# Tuning an antibody Fv against Meso_3270

The target is the UPF0434 protein Meso_3270 from Chelativorans sp., possibly a single domain of it: MTDGRRIERTSIDPKLLELLACPVTKGPLKWDPAKNELISAKAGLAYPVRDGVPVMLPGEARPLEPDKPRR

The starting antibody Fv: VH: QVQLVQSGAEVKKPGSSVKVSCKASGGTFSLAFISWVRQAPGQGLEYLGYILFTFGWANYNEKFKGRVTITADKSTSTAYMELSSLRSEDTAVYYCARGPDEDRSFFGNFGVWGQGTMVTVSS VL: DVVMTQSPLSLPVTLGQPASISCRSSQSLVDNKGNSYLNWFQQRPGQSPRRLIYKASDRDSGVPDRFSGSGSGTDFTLKISRVEAEDVGVYYCMQNLHAPITFGQGTKLEIK

Every structure and every effect on binding here is computed by a structure prediction model, not measured. Numbering is sequential along each chain rather than following an antibody scheme. Binder residues carry VH or VL, and unprefixed residues belong to the target.

The site is largely hydrophobic. At the start, CDR-H2 rests on helical Leu16, Leu19 and Leu20 and runs beside the loop from Val53 to Met56. CDR-H3 meets Pro23, Val24 and Lys26, while the light chain covers Pro58, Gly59 and Glu60. Each round modifies the reference, the best design so far, and is judged against it.

## Round 1: VH L31I + VL L97F

Predicted affinity is essentially unchanged. VH Ile31 sits more snugly against Leu19, and VL Phe97 repeats leucine's contacts with Pro58 and Gly59. Elsewhere, VH Phe106 loses its backbone hydrogen bond to Pro23. The starting design remains the reference.

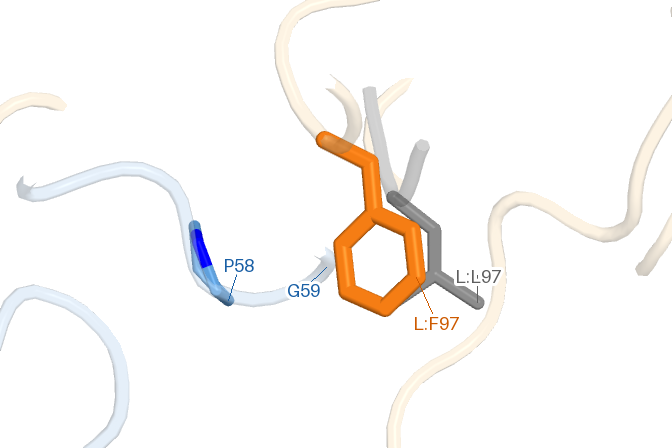
VL L97F beside Pro58 and Gly59, with the old side chain gray, the new one orange and target residues blue. Only one of the repeated predictions is pictured each time, with dashes for its possible hydrogen bonds; the text counts only contacts that most of the models share.

## Round 2: VH L52I + VL Y37W

This pair comes out level in the prediction. VH Ile52 settles against Leu20, and the larger VL Trp37 reaches beyond Pro58 to Pro23 and Val24. VH Phe33 slips off Pro23 and Met56, which may offset those gains. Neither change is kept.

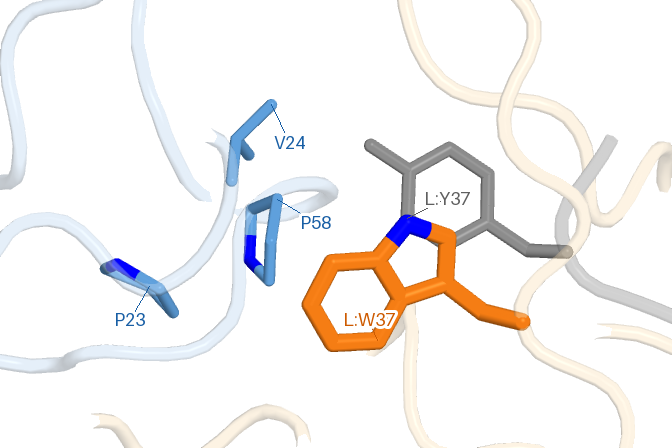
VL Y37W with Pro23, Val24 and Pro58.

## Round 3: VH L31I + VH F33Y + VH S105F + VL K33F

The variant is predicted to bind worse. VH Ile31 gains Leu19, VL Phe33 leans on Lys42 and Ala43, and VH Tyr33 keeps phenylalanine's partners. VH Phe105 contacts Ala21 and Lys26 but forfeits serine's hydrogen bond to the Pro23 backbone, and VH Phe106 also releases Pro23. Loosening CDR-H3 may outweigh the added packing.

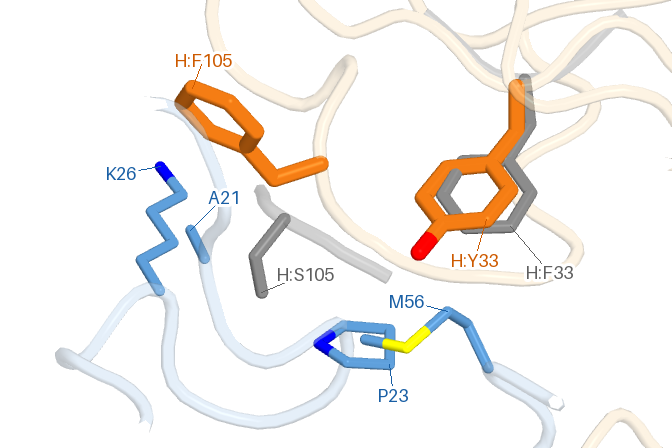
VH S105F + VH F33Y near Ala21, Pro23, Lys26 and Met56, with the old binder overlaid on the new pose.

## Round 4: VH F107P + VL Y37W

Predicted affinity increases, making this the reference. The pose shifts: VH Pro107 lies against Met56, whereas phenylalanine touched Val24, and VL Trp37 spans Pro23, Val24 and Pro58. Tryptophan brings no net gain in round 2, so proline or the pairing probably matters, perhaps because removing one ring frees Val24 for the other.

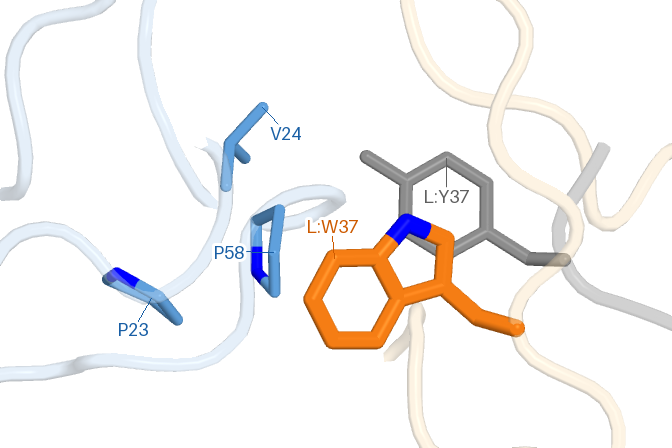
VL Y37W against Pro23, Val24 and Pro58.

## Round 5: VH D103Q + VH G108I

The prediction puts this pair behind. Neutral VH Gln103 gives up aspartate's salt bridge to Lys26. VH Ile108 reaches Leu57, but VL Ile101 loses that same partner. Either the missing charge or bulk replacing a flexible CDR-H3 glycine could be responsible.

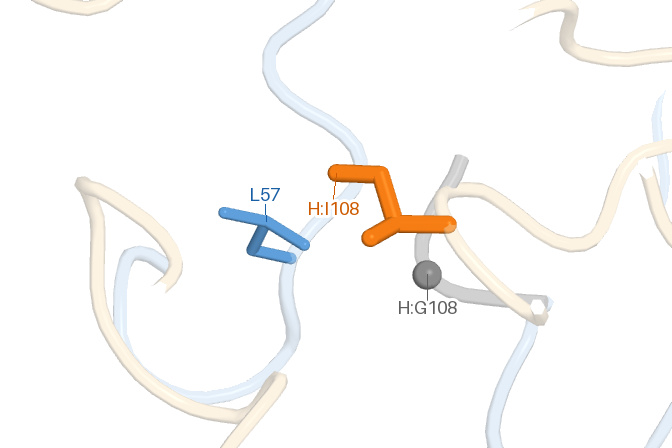
VH G108I next to Leu57.

## Round 6: VL L97F + VL H98K

This design is expected to be a stronger binder, and both CDR-L3 changes carry forward. VL Phe97 preserves leucine's contacts, while VL Lys98 presses against Gly59 and hydrogen-bonds to its backbone, which histidine only grazed. Since VL L97F is part of a tie in round 1, lysine looks the likelier contributor, though it is not tested alone.

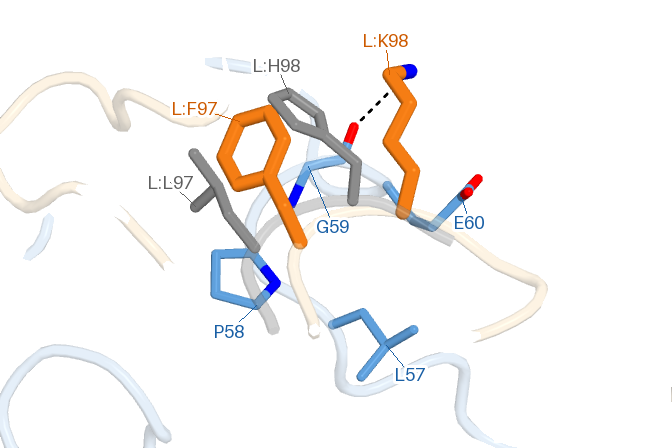
VL L97F + VL H98K along Leu57, Pro58, Gly59 and Glu60.

## Round 7: VH F33Y + VH L52I + VH W57T + VH N109E

The model sees little difference, so the reference stands. VH Thr57 exchanges tryptophan's packing against Ile12, Leu17, Val53 and Pro54 for a hydrogen bond to the Gly52 backbone. VH Ile52 moves onto Pro54 and VH Tyr33 onto Met56, possibly compensating. VH Glu109 makes no lasting contact.

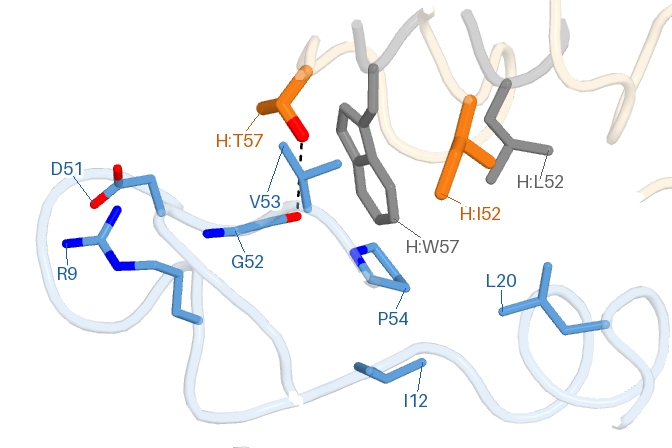
VH W57T + VH L52I among Ile12, Leu20, Gly52, Val53 and Pro54.

## Round 8: VH F33Y + VH W57T

Predicted binding holds steady, and neither change is adopted. VH Tyr33 only skims the target, like the phenylalanine it replaces. VH Thr57 retains Ile12 and Val53 but drops Leu17 and Pro54, suggesting that the large indole ring is dispensable here.

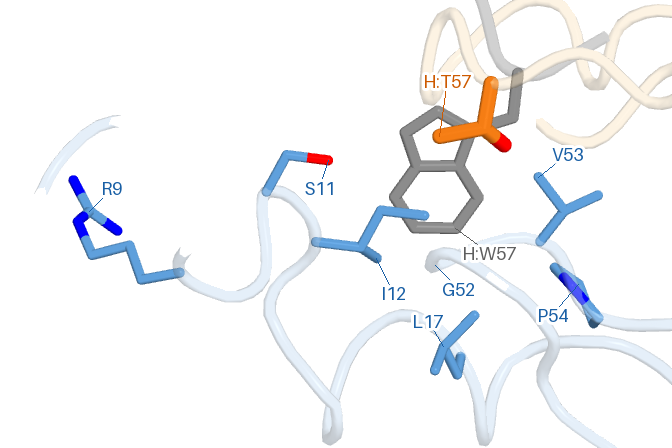
VH W57T near Ile12, Leu17, Val53 and Pro54.

## Round 9: VH W57I + VH E102D + VH P107D + VL K33L

The prediction is another tie, leaving the reference in place. VH Ile57 keeps only Val53, and VH Asp102 stays off the target. VH Asp107 trades Met56 packing for a salt bridge to Lys26. VL Leu33 still touches Val24 and Ala43 but cannot make lysine's hydrogen bond to the Lys42 backbone. Gains and losses may cancel.

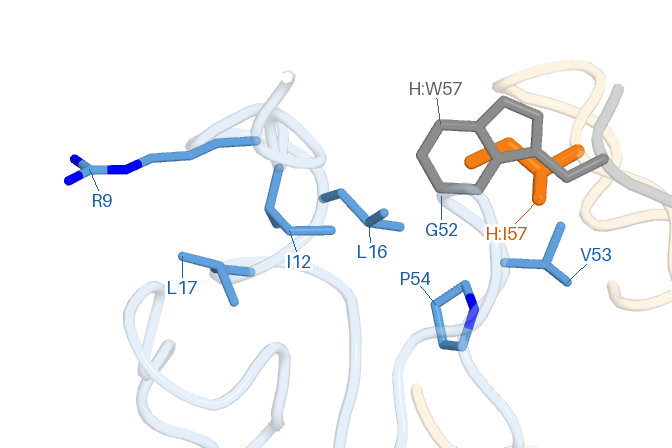
VH W57I with Ile12, Leu17, Val53 and Pro54.

## Round 10: VH F106M + VL D31Y

Expected affinity hardly moves, and the pair is set aside. In a shifted pose, VH Met106 keeps Pro23 and swaps Leu57 and Pro58 for Met56. VL Tyr31 reaches Leu45 and Pro63 and hydrogen-bonds to the Ala43 and Gly44 backbone. Neighboring VL Asn32 and VL Lys33 lose their hydrogen bonds, so CDR-L1 seems merely to rearrange its hold.

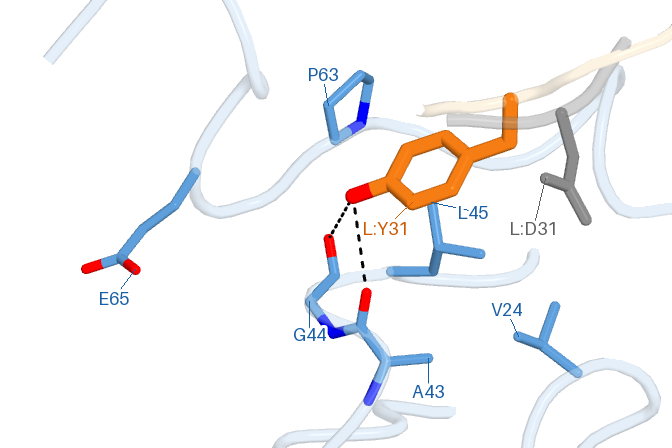
VL D31Y beside Val24, Ala43, Gly44, Leu45 and Pro63.

## Round 11: VH Y50L + VH D103E + VL K55L + VL I101V

By the model, this variant is about as likely to bind, and it is not kept. VH Leu50 loses tyrosine's hydrogen bond to the Pro54 backbone, VH Glu103 loses the Lys26 salt bridge, and both VL changes remove glancing contacts. The contacts do not explain this tolerance, which cautions against blaming round 5 on the salt bridge alone.

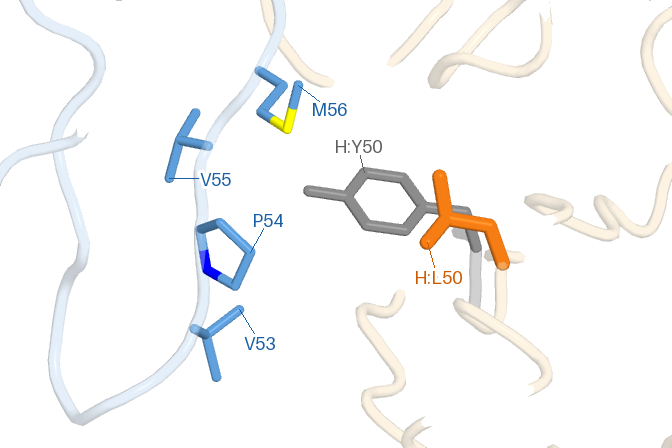
VH Y50L alongside Val53, Pro54, Val55 and Met56.

## Round 12: VH N59Y + VL N96I

Predicted affinity decreases. VH Tyr59 gains Val55, while VL Ile96 remains at the fringe of Leu57 and Pro58. VH Trp57 loses Val53, but no contact clearly accounts for the decline. The polar asparagines may help shape their own loops.

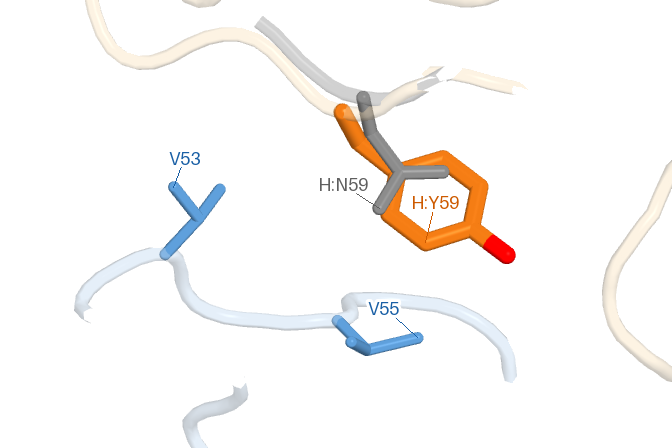
VH N59Y near Val53 and Val55.

## Round 13: VH E102Q + VH P107L

The design is predicted to bind about equally well, so the reference stays. VH Gln102 remains clear of the target. VH Leu107 adds Leu57 to proline's Met56 contact, but the pose shifts and VH Leu31 leaves Leu19 and Leu20. Proline's rigid ring therefore appears not to be essential.

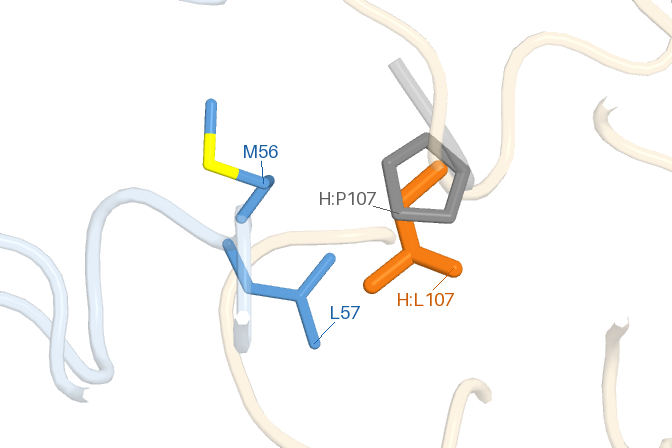
VH P107L with Met56 and Leu57.

## Round 14: VH A58W + VL F97L

A weaker binder is expected here. VH Trp58 reaches Gly4 and Ile7 near the target's N-terminus, and VH Trp57 follows, abandoning Pro54. VL Leu97 matches phenylalanine's contacts. Drawing CDR-H2 away from its patch is a plausible cause, though the reversion may also contribute.

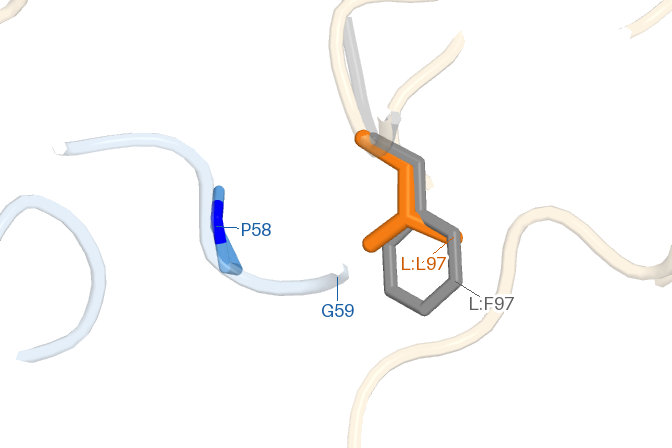
VL F97L beside Pro58 and Gly59.

## Round 15: VH F33L + VH P107Y

This pair comes out behind in the prediction. VH Tyr107 covers Pro23, Met56 and Leu57 and hydrogen-bonds to the Met56 backbone, while VH Leu33 loses even light contact. As in round 4, an aromatic ring may fit poorly at VH 107, or the ring at VH 33 may provide needed support.

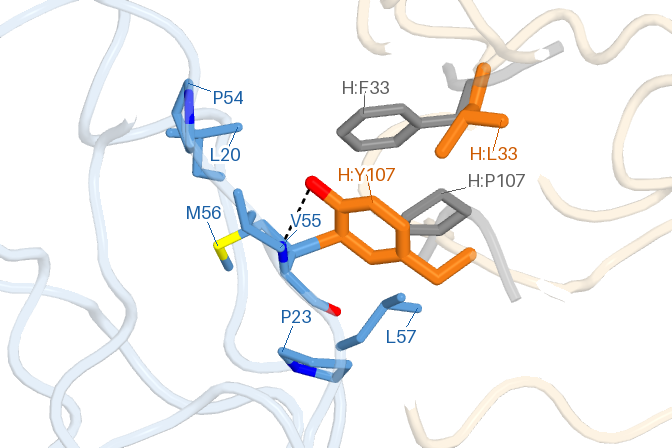
VH P107Y + VH F33L among Leu20, Pro23, Pro54, Met56 and Leu57.

## Round 16: VH W57T + VH A58V + VH E102D + VL W37M

Predicted affinity falls sharply. VL Met37 touches Pro23 and Pro58 but loses Val24. VH Thr57 and VH Val58 only brush the target, and VH Asp102 makes no stable contact. VH W57T and VH E102D are tolerated in earlier combinations, so suspicion falls on losing the flat VL Trp37 ring or adding branched VH Val58.

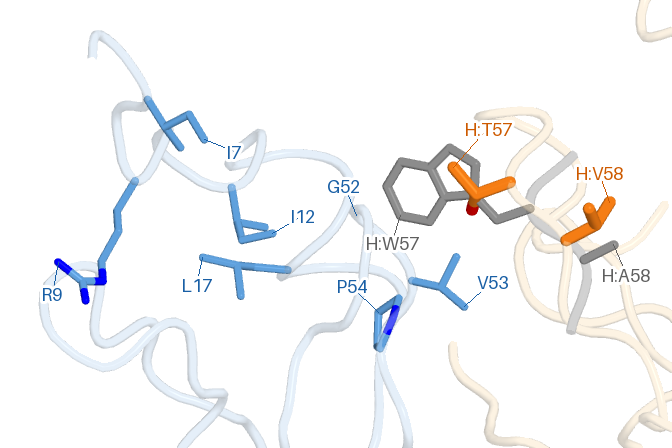
VH W57T + VH A58V near Ile12, Leu17, Gly52, Val53 and Pro54.

## Round 17: VH L31I + VH I34V + VH W57T + VL N32P

This set comes out ahead in the prediction and becomes the reference. VH Thr57 hydrogen-bonds to the Gly52 backbone while retaining Val53, and VH Leu52 takes over Pro54. VH Ile31 keeps Leu19 and Leu20, and VH Val34 lies off the interface. VL Pro32 keeps Leu45 but sacrifices the hydrogen bond to Ala43, perhaps stiffening CDR-L1 in return. No single change can claim the gain.

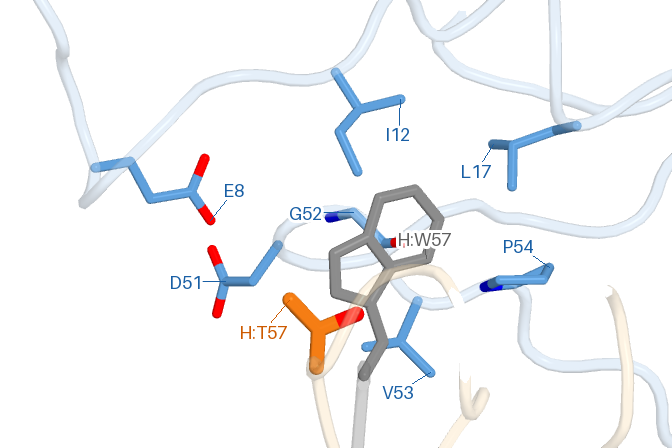
VH W57T with Ile12, Leu17, Gly52, Val53 and Pro54.

## Round 18: VH N59L + VL I101Y

By the model, this variant is far less likely to bind. VH Leu59 still just grazes Val53 and Val55, and VL Tyr101 keeps Leu57. Elsewhere, VH Ile31, VH Phe33 and VH Phe55 lose Leu20, Met56 and Ile12, respectively. The bulkier tyrosine or the missing asparagine may unsettle the fit, though the local contacts do not explain so large a drop.

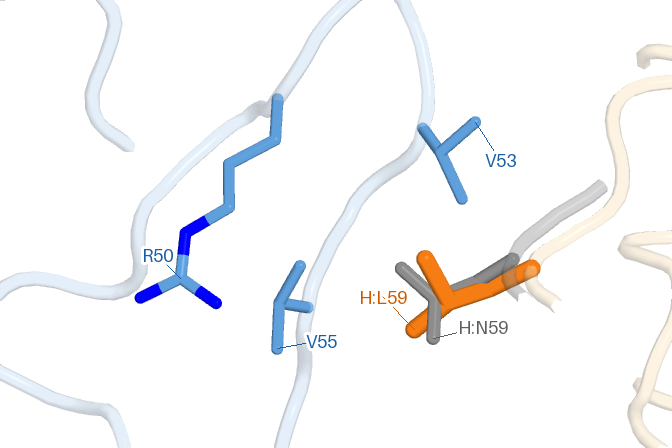
VH N59L near Arg50, Val53 and Val55.

## The resulting design

The round 17 design is the best overall and is predicted to bind far better than the start. It carries VH L31I + I34V + W57T + F107P and VL N32P + Y37W + L97F + H98K.

Its sequence: VH: QVQLVQSGAEVKKPGSSVKVSCKASGGTFSIAFVSWVRQAPGQGLEYLGYILFTFGTANYNEKFKGRVTITADKSTSTAYMELSSLRSEDTAVYYCARGPDEDRSFPGNFGVWGQGTMVTVSS VL: DVVMTQSPLSLPVTLGQPASISCRSSQSLVDPKGNSWLNWFQQRPGQSPRRLIYKASDRDSGVPDRFSGSGSGTDFTLKISRVEAEDVGVYYCMQNFKAPITFGQGTKLEIK

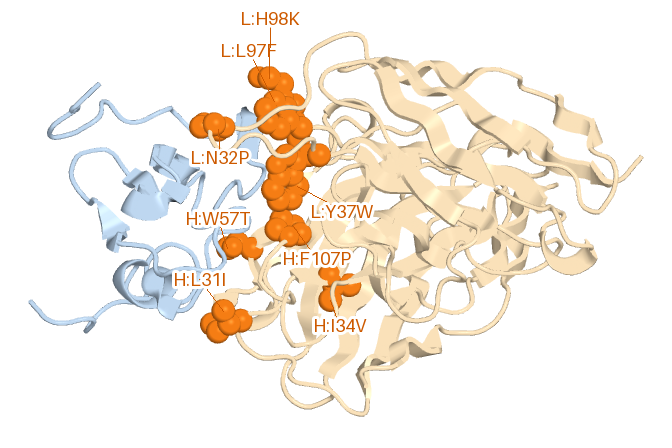
The final complex, with the target pale blue, the binder pale orange and side chains that differ from the start as orange spheres.

## What this target wants

The predictions favor hydrophobic cover edged with hydrogen bonds to the target's backbone. Aromatic VL Trp37, VL Phe97 and VH Phe106 surround Pro58, with the tryptophan extending over Pro23 and Val24. Nonpolar VH Ile31, VH Phe33, VH Leu52 and VH Phe55 cover the leucine-rich helix, Pro54 and Met56. VH 107 does best in designs where it is nonaromatic.

The favored polar contacts come from VH Tyr50, VH Thr57, VH Ser105, VL Lys33 and VL Lys98, which bond to the backbone at Pro54, Gly52, Ala21, Lys42 and Gly59, respectively. VH Asp103 pairs with Lys26, although it and VH Tyr50 appear replaceable in at least one combination.

The predictions disfavor designs that add bulk at VH 58, VH 105, VH 108 or VL 101, replace VH Asn59, or shrink VL Trp37. Each warning comes from grouped changes and is tentative for any one position. Together they suggest avoiding extra bulk that gains a contact at its neighbors' expense.